Student: The target is an FtsK gamma domain-containing protein from Actinomycetes.

Target sequence: MSARGDRDAFLTFFAQGLAAAATATREQMLALARVQEDLVEEVRASSLSSAHAVDLVGLAVANPSFTVRTVQAEFGLSYGRANTLVGQLVDLGLLQLVSPGTHPRRFTAPRVLQVLLAGSPTQRSV

Starting nanobody, numbered sequentially: QVQLQESGGGLVQAGGSLRLSCAASGSSISNVRTGWYRQAPGKQREFVAISKGDRTVYAGSVKGRFTISRDNAKNTVYLQMNSLEPEDTAVYYCNVIAQILAYWGQGTQVTVSA

Backbone model:
Amino acid sequence: MSARGDRDAFLTFFAQGLAAAATATREQMLALARVQEDLVEEVRASSLSSAHAVDLVGLAVANPSFTVRTVQAEFGLSYGRANTLVGQLVDLGLLQLVSPGTHPRRFTAPRVLQVLLAGSPTQRSV
Amino acid sequence: QVQLQESGGGLVQAGGSLRLSCAASGSSISNVRTGWYRQAPGKQREFVAISKGDRTVYAGSVKGRFTISRDNAKNTVYLQMNSLEPEDTAVYYCNVIAQILAYWGQGTQVTVSA
């Protein structure tokens, strides 16, 4: 195995890795868009009356982890109304409380998180 | 790791019924969010039904015809599909949210002939 052949093989491998990474990023963005569409449809099929329920789905796609204060600030709601809205989506299973520490409660949309984790080198489908 | 296996799909005439099953292993489905989705050829995947606790939500196109349920002893989610129409033809997938992660089955084909 010559030193020149090793360098050429390495450069080819590196270039292929960059192309694969770009393709994976595009696939991840498309998957997020599909998750958002699913979440919006589920909210609209539910009995929720809040005008901001669909907006909260958008916030959850854009922010993998957020708090009630995040929702309050983004929508100009009272804390109580923001808390109720988050809870409604938690009750539907669209959002879930992340394991708490001593910090403000943090929330995620599990299907969004799944897409982000699937892009990790250590993430594998079962 | 949660693994899901769908079954119960097949060919049925319009007006007929099928019951899909989704057997879960690796975690209990008690008190977790479960759901059914479907994808017809050339179309985007769409929500069919979700369940968490006592709450259920159905897509408008299936409401009144489809029922999601579960049997905790068998760790299995069901979708009862009645009054089937050709437009219900799709691959049906079950989904479970466990420990903040989403798990999907491989899908089962449902074909409704006119």
């Amino acid at each position: 195995m010559s030193a020149r052949g090793d360098r050429d093989a390495f450069l080819t491998f590196f270039a292929q890795g960059l192309a694969a990474a770009a393709t994976a990023t595009r696939e991840q963005m498309l998957a997020l868009a599909r998750v958002q569409e699913d979440l919006v449809e589920e909210v609209r099929a539910s009995s929720l009356s809040s005008a901001h329920a669909v907006d909260l789905v958008g916030l959850a796609v854009a922010n993998p982890s957020f708090t009630v204060r995040t929702v309050q600030a983004e929508f100009g709601l009272s804390y109580g109304r923001a808390n109720t809205l988050v809870g409604q989506l938690v009750d539907l299973g669209l959002l879930q409380l992340v394991s708490p520490g001593t910090h403000p409660r943090r929330f995620t949309a599990p299907r969004v998180l799944q897409v982000l984790l699937a892009g990790s080198p250590t993430q594998r489908s079962v | 790791q949660v693994q899901l296996q769908e079954s119960g799909g097949g060919l049925v005439q319009a007006g007929g019924s099928l019951r899909l099953s989704c057997a879960a292993s690796g975690s209990s489905i008690s008190n977790v969010r479960t759901g059914w989705y479907r994808q017809a050829p050339g179309k985007q995947r769409e929500f069919v039904a979700i369940s968490k606790g006592d709450r259920t939500v159905y897509a408008g196109s299936v409401k009144g015809r489809f029922t999601i349920s579960r049997d905790n002893a068998k760790n299995t989610v069901y979708l009862q599909m009645n009054s089937l129409e050709p437009e219900d033809t799709a691959v049906y997938y079950c989904n479970v949210i466990a420990q903040i992660l989403a798990y999907w089955g491989q899908g089962t084909q449902v074909t409704v002939s006119a």

Tutor: All structures and binding changes here come from computational predictions, not measurements.

Student: What does Arg33Phe do in the nanobody's CDR1?

Tutor: It is predicted to be very harmful. Arg33 forms a salt bridge with the target's Glu42 and rests against its Gly93, despite lying near the positively charged Arg111. With phenylalanine, no reliable binding pose emerges. A neutral ring cannot pair with Glu42, so that salt bridge may be an anchor.

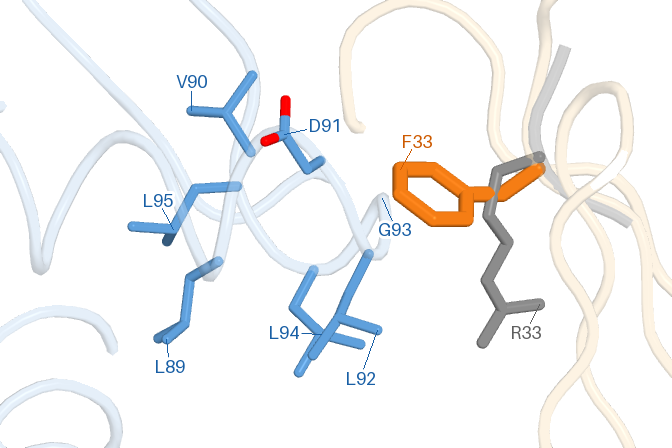
Arg33Phe overlaid on the parent pose near Leu92 and Gly93, with the old side chain gray, the new one orange and target residues blue. The close-ups each come from a single predicted structure, whose polar contacts are dashed; the discussion ignores those that don't recur across predictions.

Student: What about Ile97Thr with Ala102Lys, in CDR3?

Tutor: This pair is also predicted to be very harmful. Ile97 lies against the target's Pro110, while Ala102 touches Arg111 and Gln114 and makes a backbone hydrogen bond to the latter. The variant has no dependable pose. Threonine offers less nonpolar surface and lysine could repel Arg111, so either may be responsible.

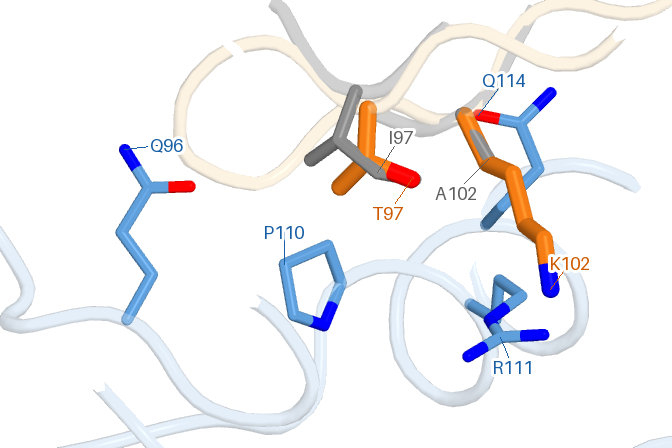
Ile97Thr and Ala102Lys overlaid on the parent pose, with target Pro110, Arg111 and Gln114.

Student: And Arg33Phe with Ile100Leu?

Tutor: The prediction is again strongly harmful, with no settled pose. Ile100 in CDR3 normally sits against the target's Gln96 and Leu113. Since Arg33Phe is damaging alone, this says little about leucine.

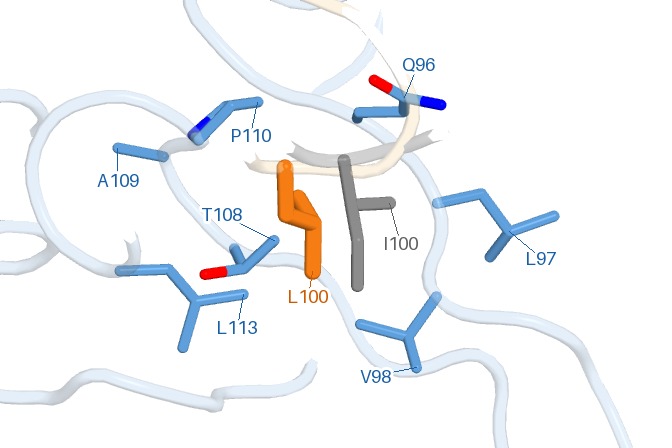
Ile100Leu overlaid on the parent pose, near target Gln96 and Leu113.

Student: Suppose Arg33Phe comes with Ile100Gly?

Tutor: That is predicted to be very harmful too, and the nanobody cannot be placed reliably. Glycine removes the side chain that meets the target's Gln96 and Leu113, but Arg33Phe could explain the result by itself.

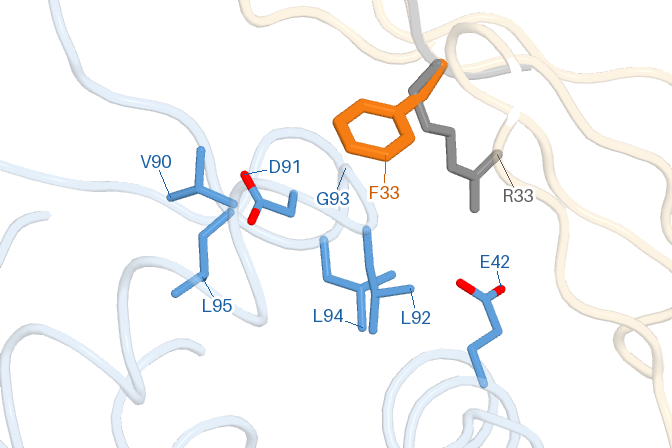
Arg33Phe overlaid on the parent pose, near target Glu42 and Gly93.

Student: How does Arg33His with Ile50Phe fare?

Tutor: It is predicted to be severely harmful, leaving the pose uncertain. Both original residues contact the target's Glu42, Ile50 doing so from CDR2. Histidine is shorter than arginine and mostly uncharged, while phenylalanine might crowd the same spot.

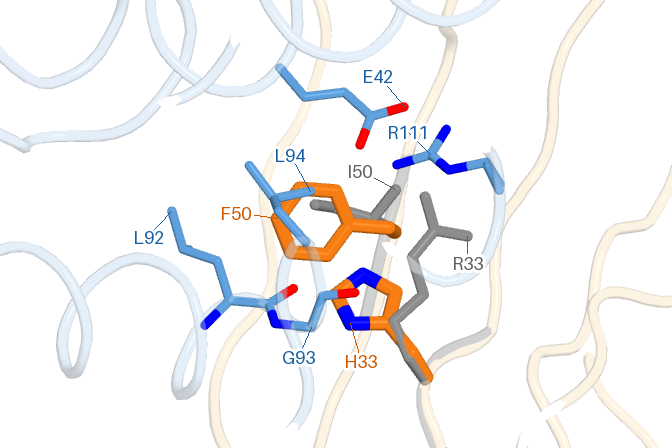
Arg33His and Ile50Phe overlaid on the parent pose, near target Glu42 and Leu94.

Student: What of Arg33Pro with Arg55Glu?

Tutor: Together they are predicted to be very harmful, and no convincing complex forms. Proline cannot make the salt bridge and constrains the backbone. Arg55 in CDR2 lies against the target's Asp91, which could repel a glutamate.

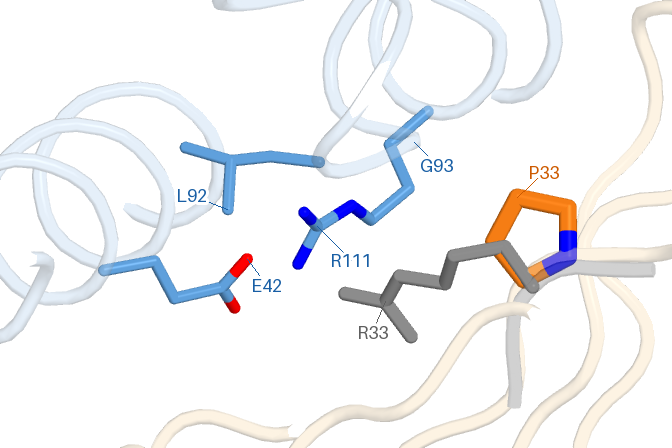
Arg33Pro overlaid on the parent pose, near target Glu42 and Arg111.

Student: What happens with Lys52Ser and Ile97Trp?

Tutor: The combination is predicted to be strongly harmful, with no trustworthy pose. Lys52 in CDR2 hydrogen-bonds to the backbone of the target's Val90, probably beyond serine's reach. Tryptophan may also be too bulky beside Pro110.

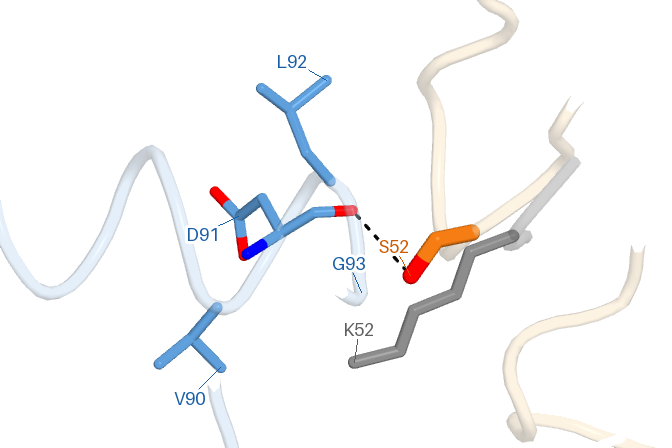
Lys52Ser, with target Val90, Asp91, Leu92 and Gly93.

Student: And Arg33Glu with Ile100Phe?

Tutor: These are predicted to be very harmful, and the pose is unresolved. An acid facing the target's Glu42 would turn attraction into repulsion, apparently without enough compensation from nearby Arg111. The ring at position 100 cannot be judged separately.

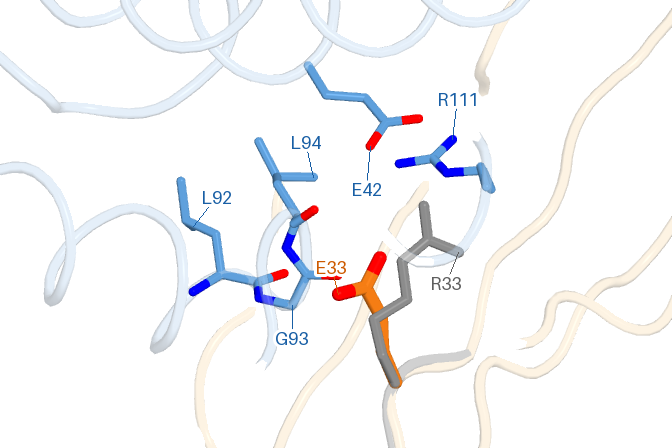
Arg33Glu overlaid on the parent pose, near target Glu42 and Arg111.

Student: How about Arg33Phe with Val57Ser?

Tutor: This variant is likewise predicted to be very harmful and lacks a reliable pose. Val57 in CDR2 covers the target's Ala45 and Ser46. Serine would offer less nonpolar contact, but Arg33Phe masks its effect.

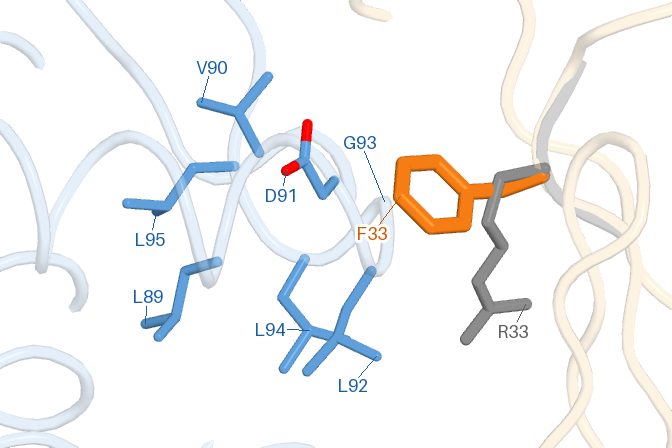
Arg33Phe overlaid on the parent pose, near target Leu92 and Gly93.

Student: What do Lys52Arg and Ile100Arg do?

Tutor: They are predicted to be harmful, though less severely, and the pose remains uncertain. Arginine keeps the charge at 52 but changes the group that reaches the target's Val90. At 100 it brings charge beside the target's nonpolar Leu113, which may fit poorly.

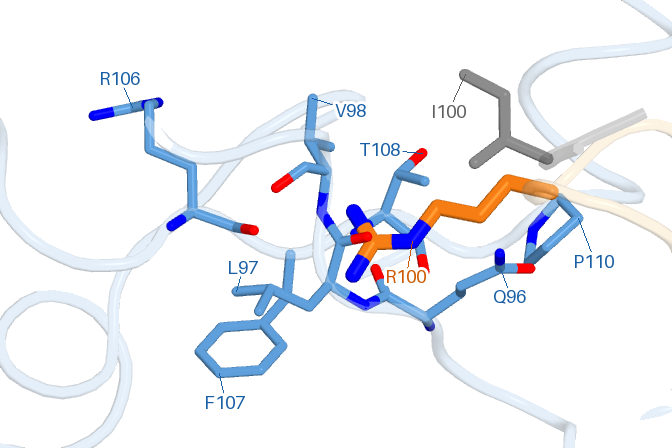
Ile100Arg overlaid on the parent pose, near target Gln96, Val98 and Thr108.

Student: What about Gln99Glu with Ala102Glu?

Tutor: The pair is predicted to be helpful, and this variant becomes the parent sequence. Gln99 has no steady contact, whereas Glu99 makes a backbone hydrogen bond with the target's Gln96. Glu102 still touches Arg111 and Gln114, trading the hydrogen bond to Gln114 for a salt bridge with Arg111. Elsewhere, Lys52 gains contact with the target's Leu92, and Phe47 loses contact with its Glu41. Charge pairing plausibly helps, but neither substitution is isolated.

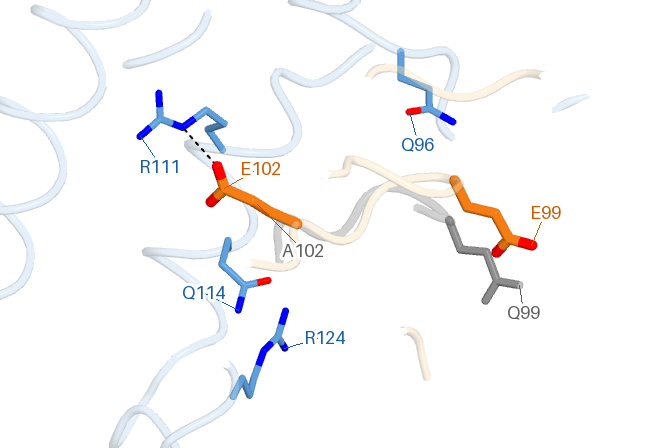
Gln99Glu and Ala102Glu, with target Gln96, Arg111 and Gln114.

Student: On that parent, what do Ile50Leu and Ile100Met do?

Tutor: They are predicted to be very helpful, and both join the parent sequence. Ile50 only grazes the target's Glu42, Leu92 and Leu94 by this point, while Leu50 settles against Glu42. Met100 keeps contact with Gln96 and exchanges Leu113 for Thr108 and Pro110. Both remain hydrophobic but lose the branch next to the backbone, which may let them fit better.

The framework adjusts too: Tyr37 gains contact with the target's Asp38, and Phe47 gains a backbone hydrogen bond with its Glu41. The improvement comes despite lost hydrogen bonds from Tyr37 to the target's Arg111 and from Lys52 to its Val90.

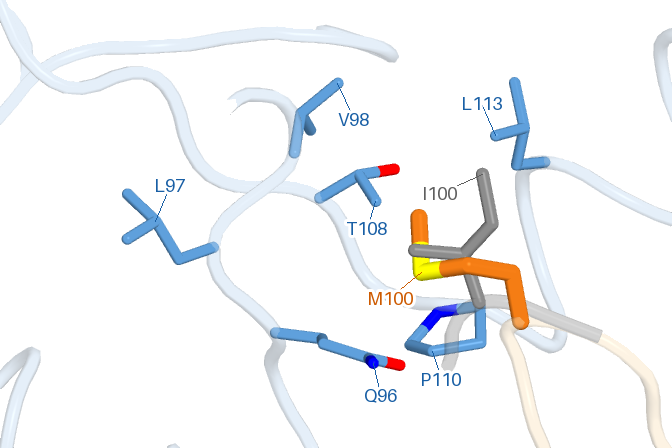
Ile100Met, with target Gln96, Thr108, Pro110 and Leu113.

Student: What if Met100Ile and Glu102Ala restore those two starting residues?

Tutor: That is predicted to be very harmful. Ile100 touches the target's Val98, Thr108 and Leu113, but gives up Gln96 and Pro110. Ala102 retains contact with Arg111 and a backbone hydrogen bond to Gln114, but cannot form the salt bridge. So Met100, Glu102 or both appear to matter.

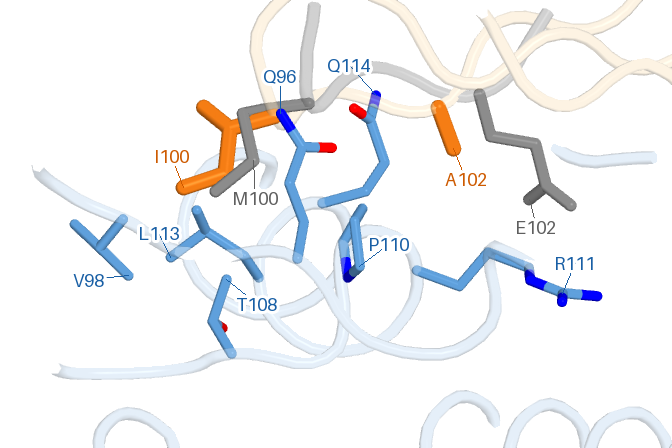
Met100Ile and Glu102Ala, with target Gln96, Pro110, Arg111 and Gln114.

Student: How does Ile97Tyr fare alone?

Tutor: It is predicted to be strongly harmful. Tyrosine keeps isoleucine's contacts with the target's Pro110 and Arg111, adds Gly93 and hydrogen-bonds to Arg111. Meanwhile, Met100 loses contact with the target's Thr108. The larger ring may disturb the seating of CDR3, though the contacts do not fully explain so large a loss.

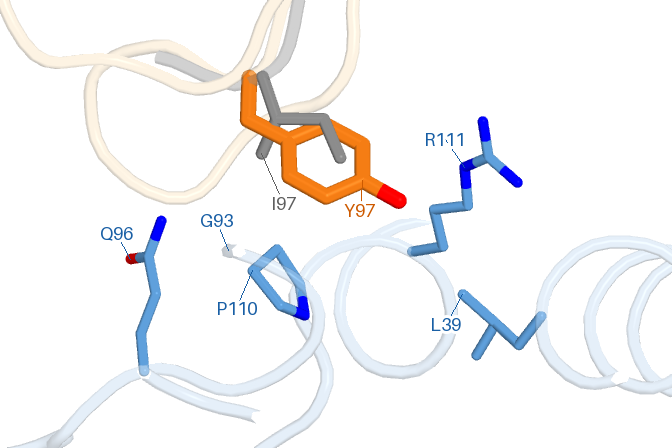
Ile97Tyr, with target Gly93, Pro110 and Arg111.

Student: And Ile97Asn?

Tutor: This too is predicted to be very harmful, with no dependable pose. A polar amide probably replaces isoleucine poorly against the target's Pro110 and Arg111. Taken with tyrosine, it suggests that both size and nonpolar character matter here.

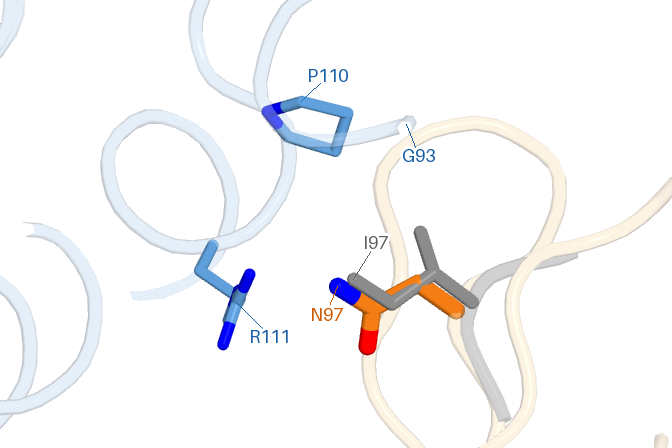
Ile97Asn overlaid on the parent pose, near target Pro110 and Arg111.

Student: What does Arg55Lys do?

Tutor: It is predicted to be helpful and is carried into the parent sequence. Arg55 touches the target's Asp91 and Leu92, whereas Lys55 touches only Leu92. The slimmer side chain may sit more easily while keeping its charge, but the contacts show no clear reason for the gain.

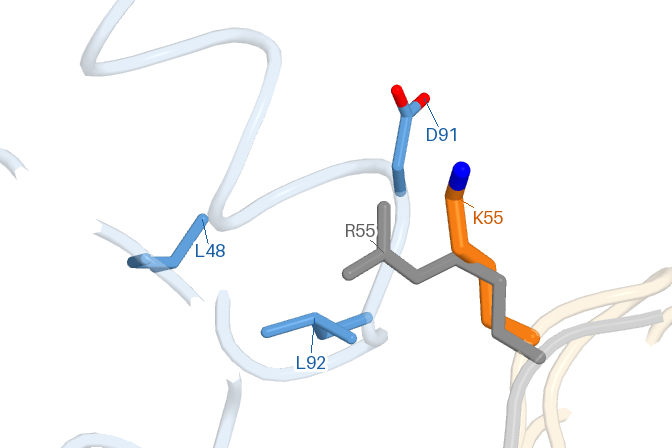
Arg55Lys, with target Leu48, Asp91 and Leu92.

Student: What about Ala59Pro in CDR2?

Tutor: Proline is predicted to be very harmful. Both residues merely brush the target's Ala45, but the framework contacts change: Tyr37 loses the target's Asp38, Phe47 loses its hydrogen bond with Glu41, and the nanobody's Arg45 approaches the like-charged Arg111. Glu102 regains a salt bridge with Arg111 and Tyr37 a hydrogen bond to it, evidently without compensating. Proline's rigid backbone may shift how the nanobody sits.

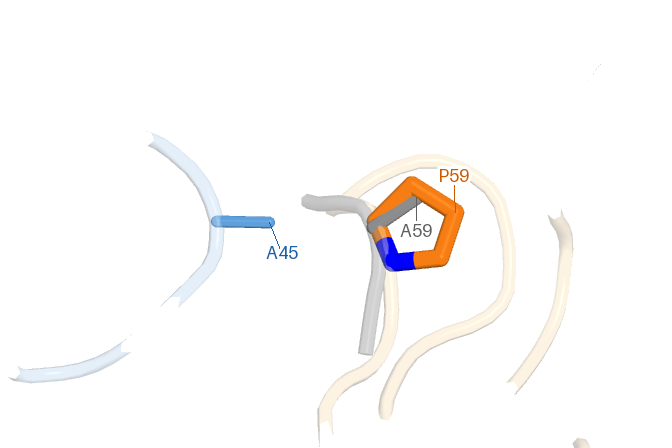
Ala59Pro, with target Ala45.

Student: And Arg33Asn with Leu101Ile?

Tutor: The pair is predicted to be severely harmful, leaving no reliable pose. Neutral asparagine cannot keep the salt bridge to the target's Glu42, a likely cause given the other substitutions at 33. Leu101 in CDR3 rests against the target's Gln114, and isoleucine's effect there stays unknown.

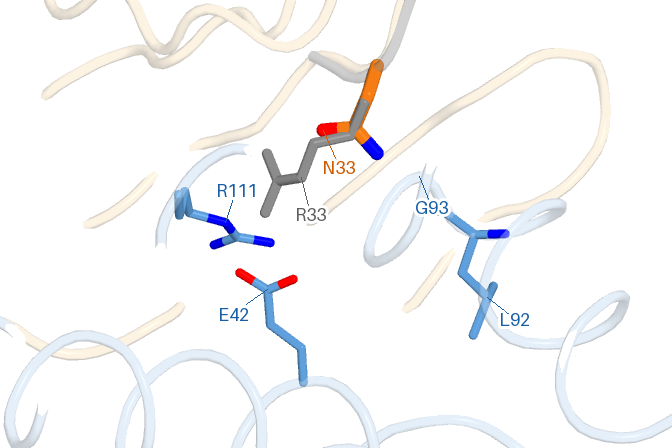
Arg33Asn overlaid on the parent pose, near target Glu42 and Gly93.

Student: Which design is best overall?

Tutor: The one carrying Ile50Leu, Arg55Lys, Gln99Glu, Ile100Met and Ala102Glu. It is predicted to bind far better than the start, with a confidently modelled interface.

Final sequence: QVQLQESGGGLVQAGGSLRLSCAASGSSISNVRTGWYRQAPGKQREFVALSKGDKTVYAGSVKGRFTISRDNAKNTVYLQMNSLEPEDTAVYYCNVIAEMLEYWGQGTQVTVSA

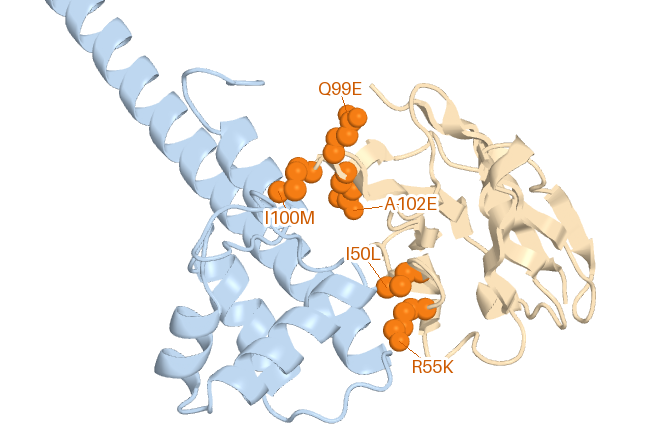
The final complex, with the target pale blue, the nanobody pale orange and the substituted side chains as orange spheres.

Student: So what does this target want from a binder?

Tutor: Along its acidic helix, the predictions favor Arg33 paired with the target's Glu42, supported by the nanobody's Tyr37, Phe47, Leu50 and Val57. Beside the target's Leu92, they favor lysine at binder positions 52 and 55.

In CDR3, they favor compact, nonpolar Ile97 against the target's Pro110 and Arg111, and flexible Met100 across its Gln96, Val98 and Thr108. Glutamates at 99 and 102 are favored as a pair. Glu102 lies against Arg111, although its salt bridge is absent from the final model.

They disfavor replacing Arg33, putting a bulky or polar residue at 97, and introducing proline at 59. Extra hydrogen bonds alone do not guarantee better predicted binding.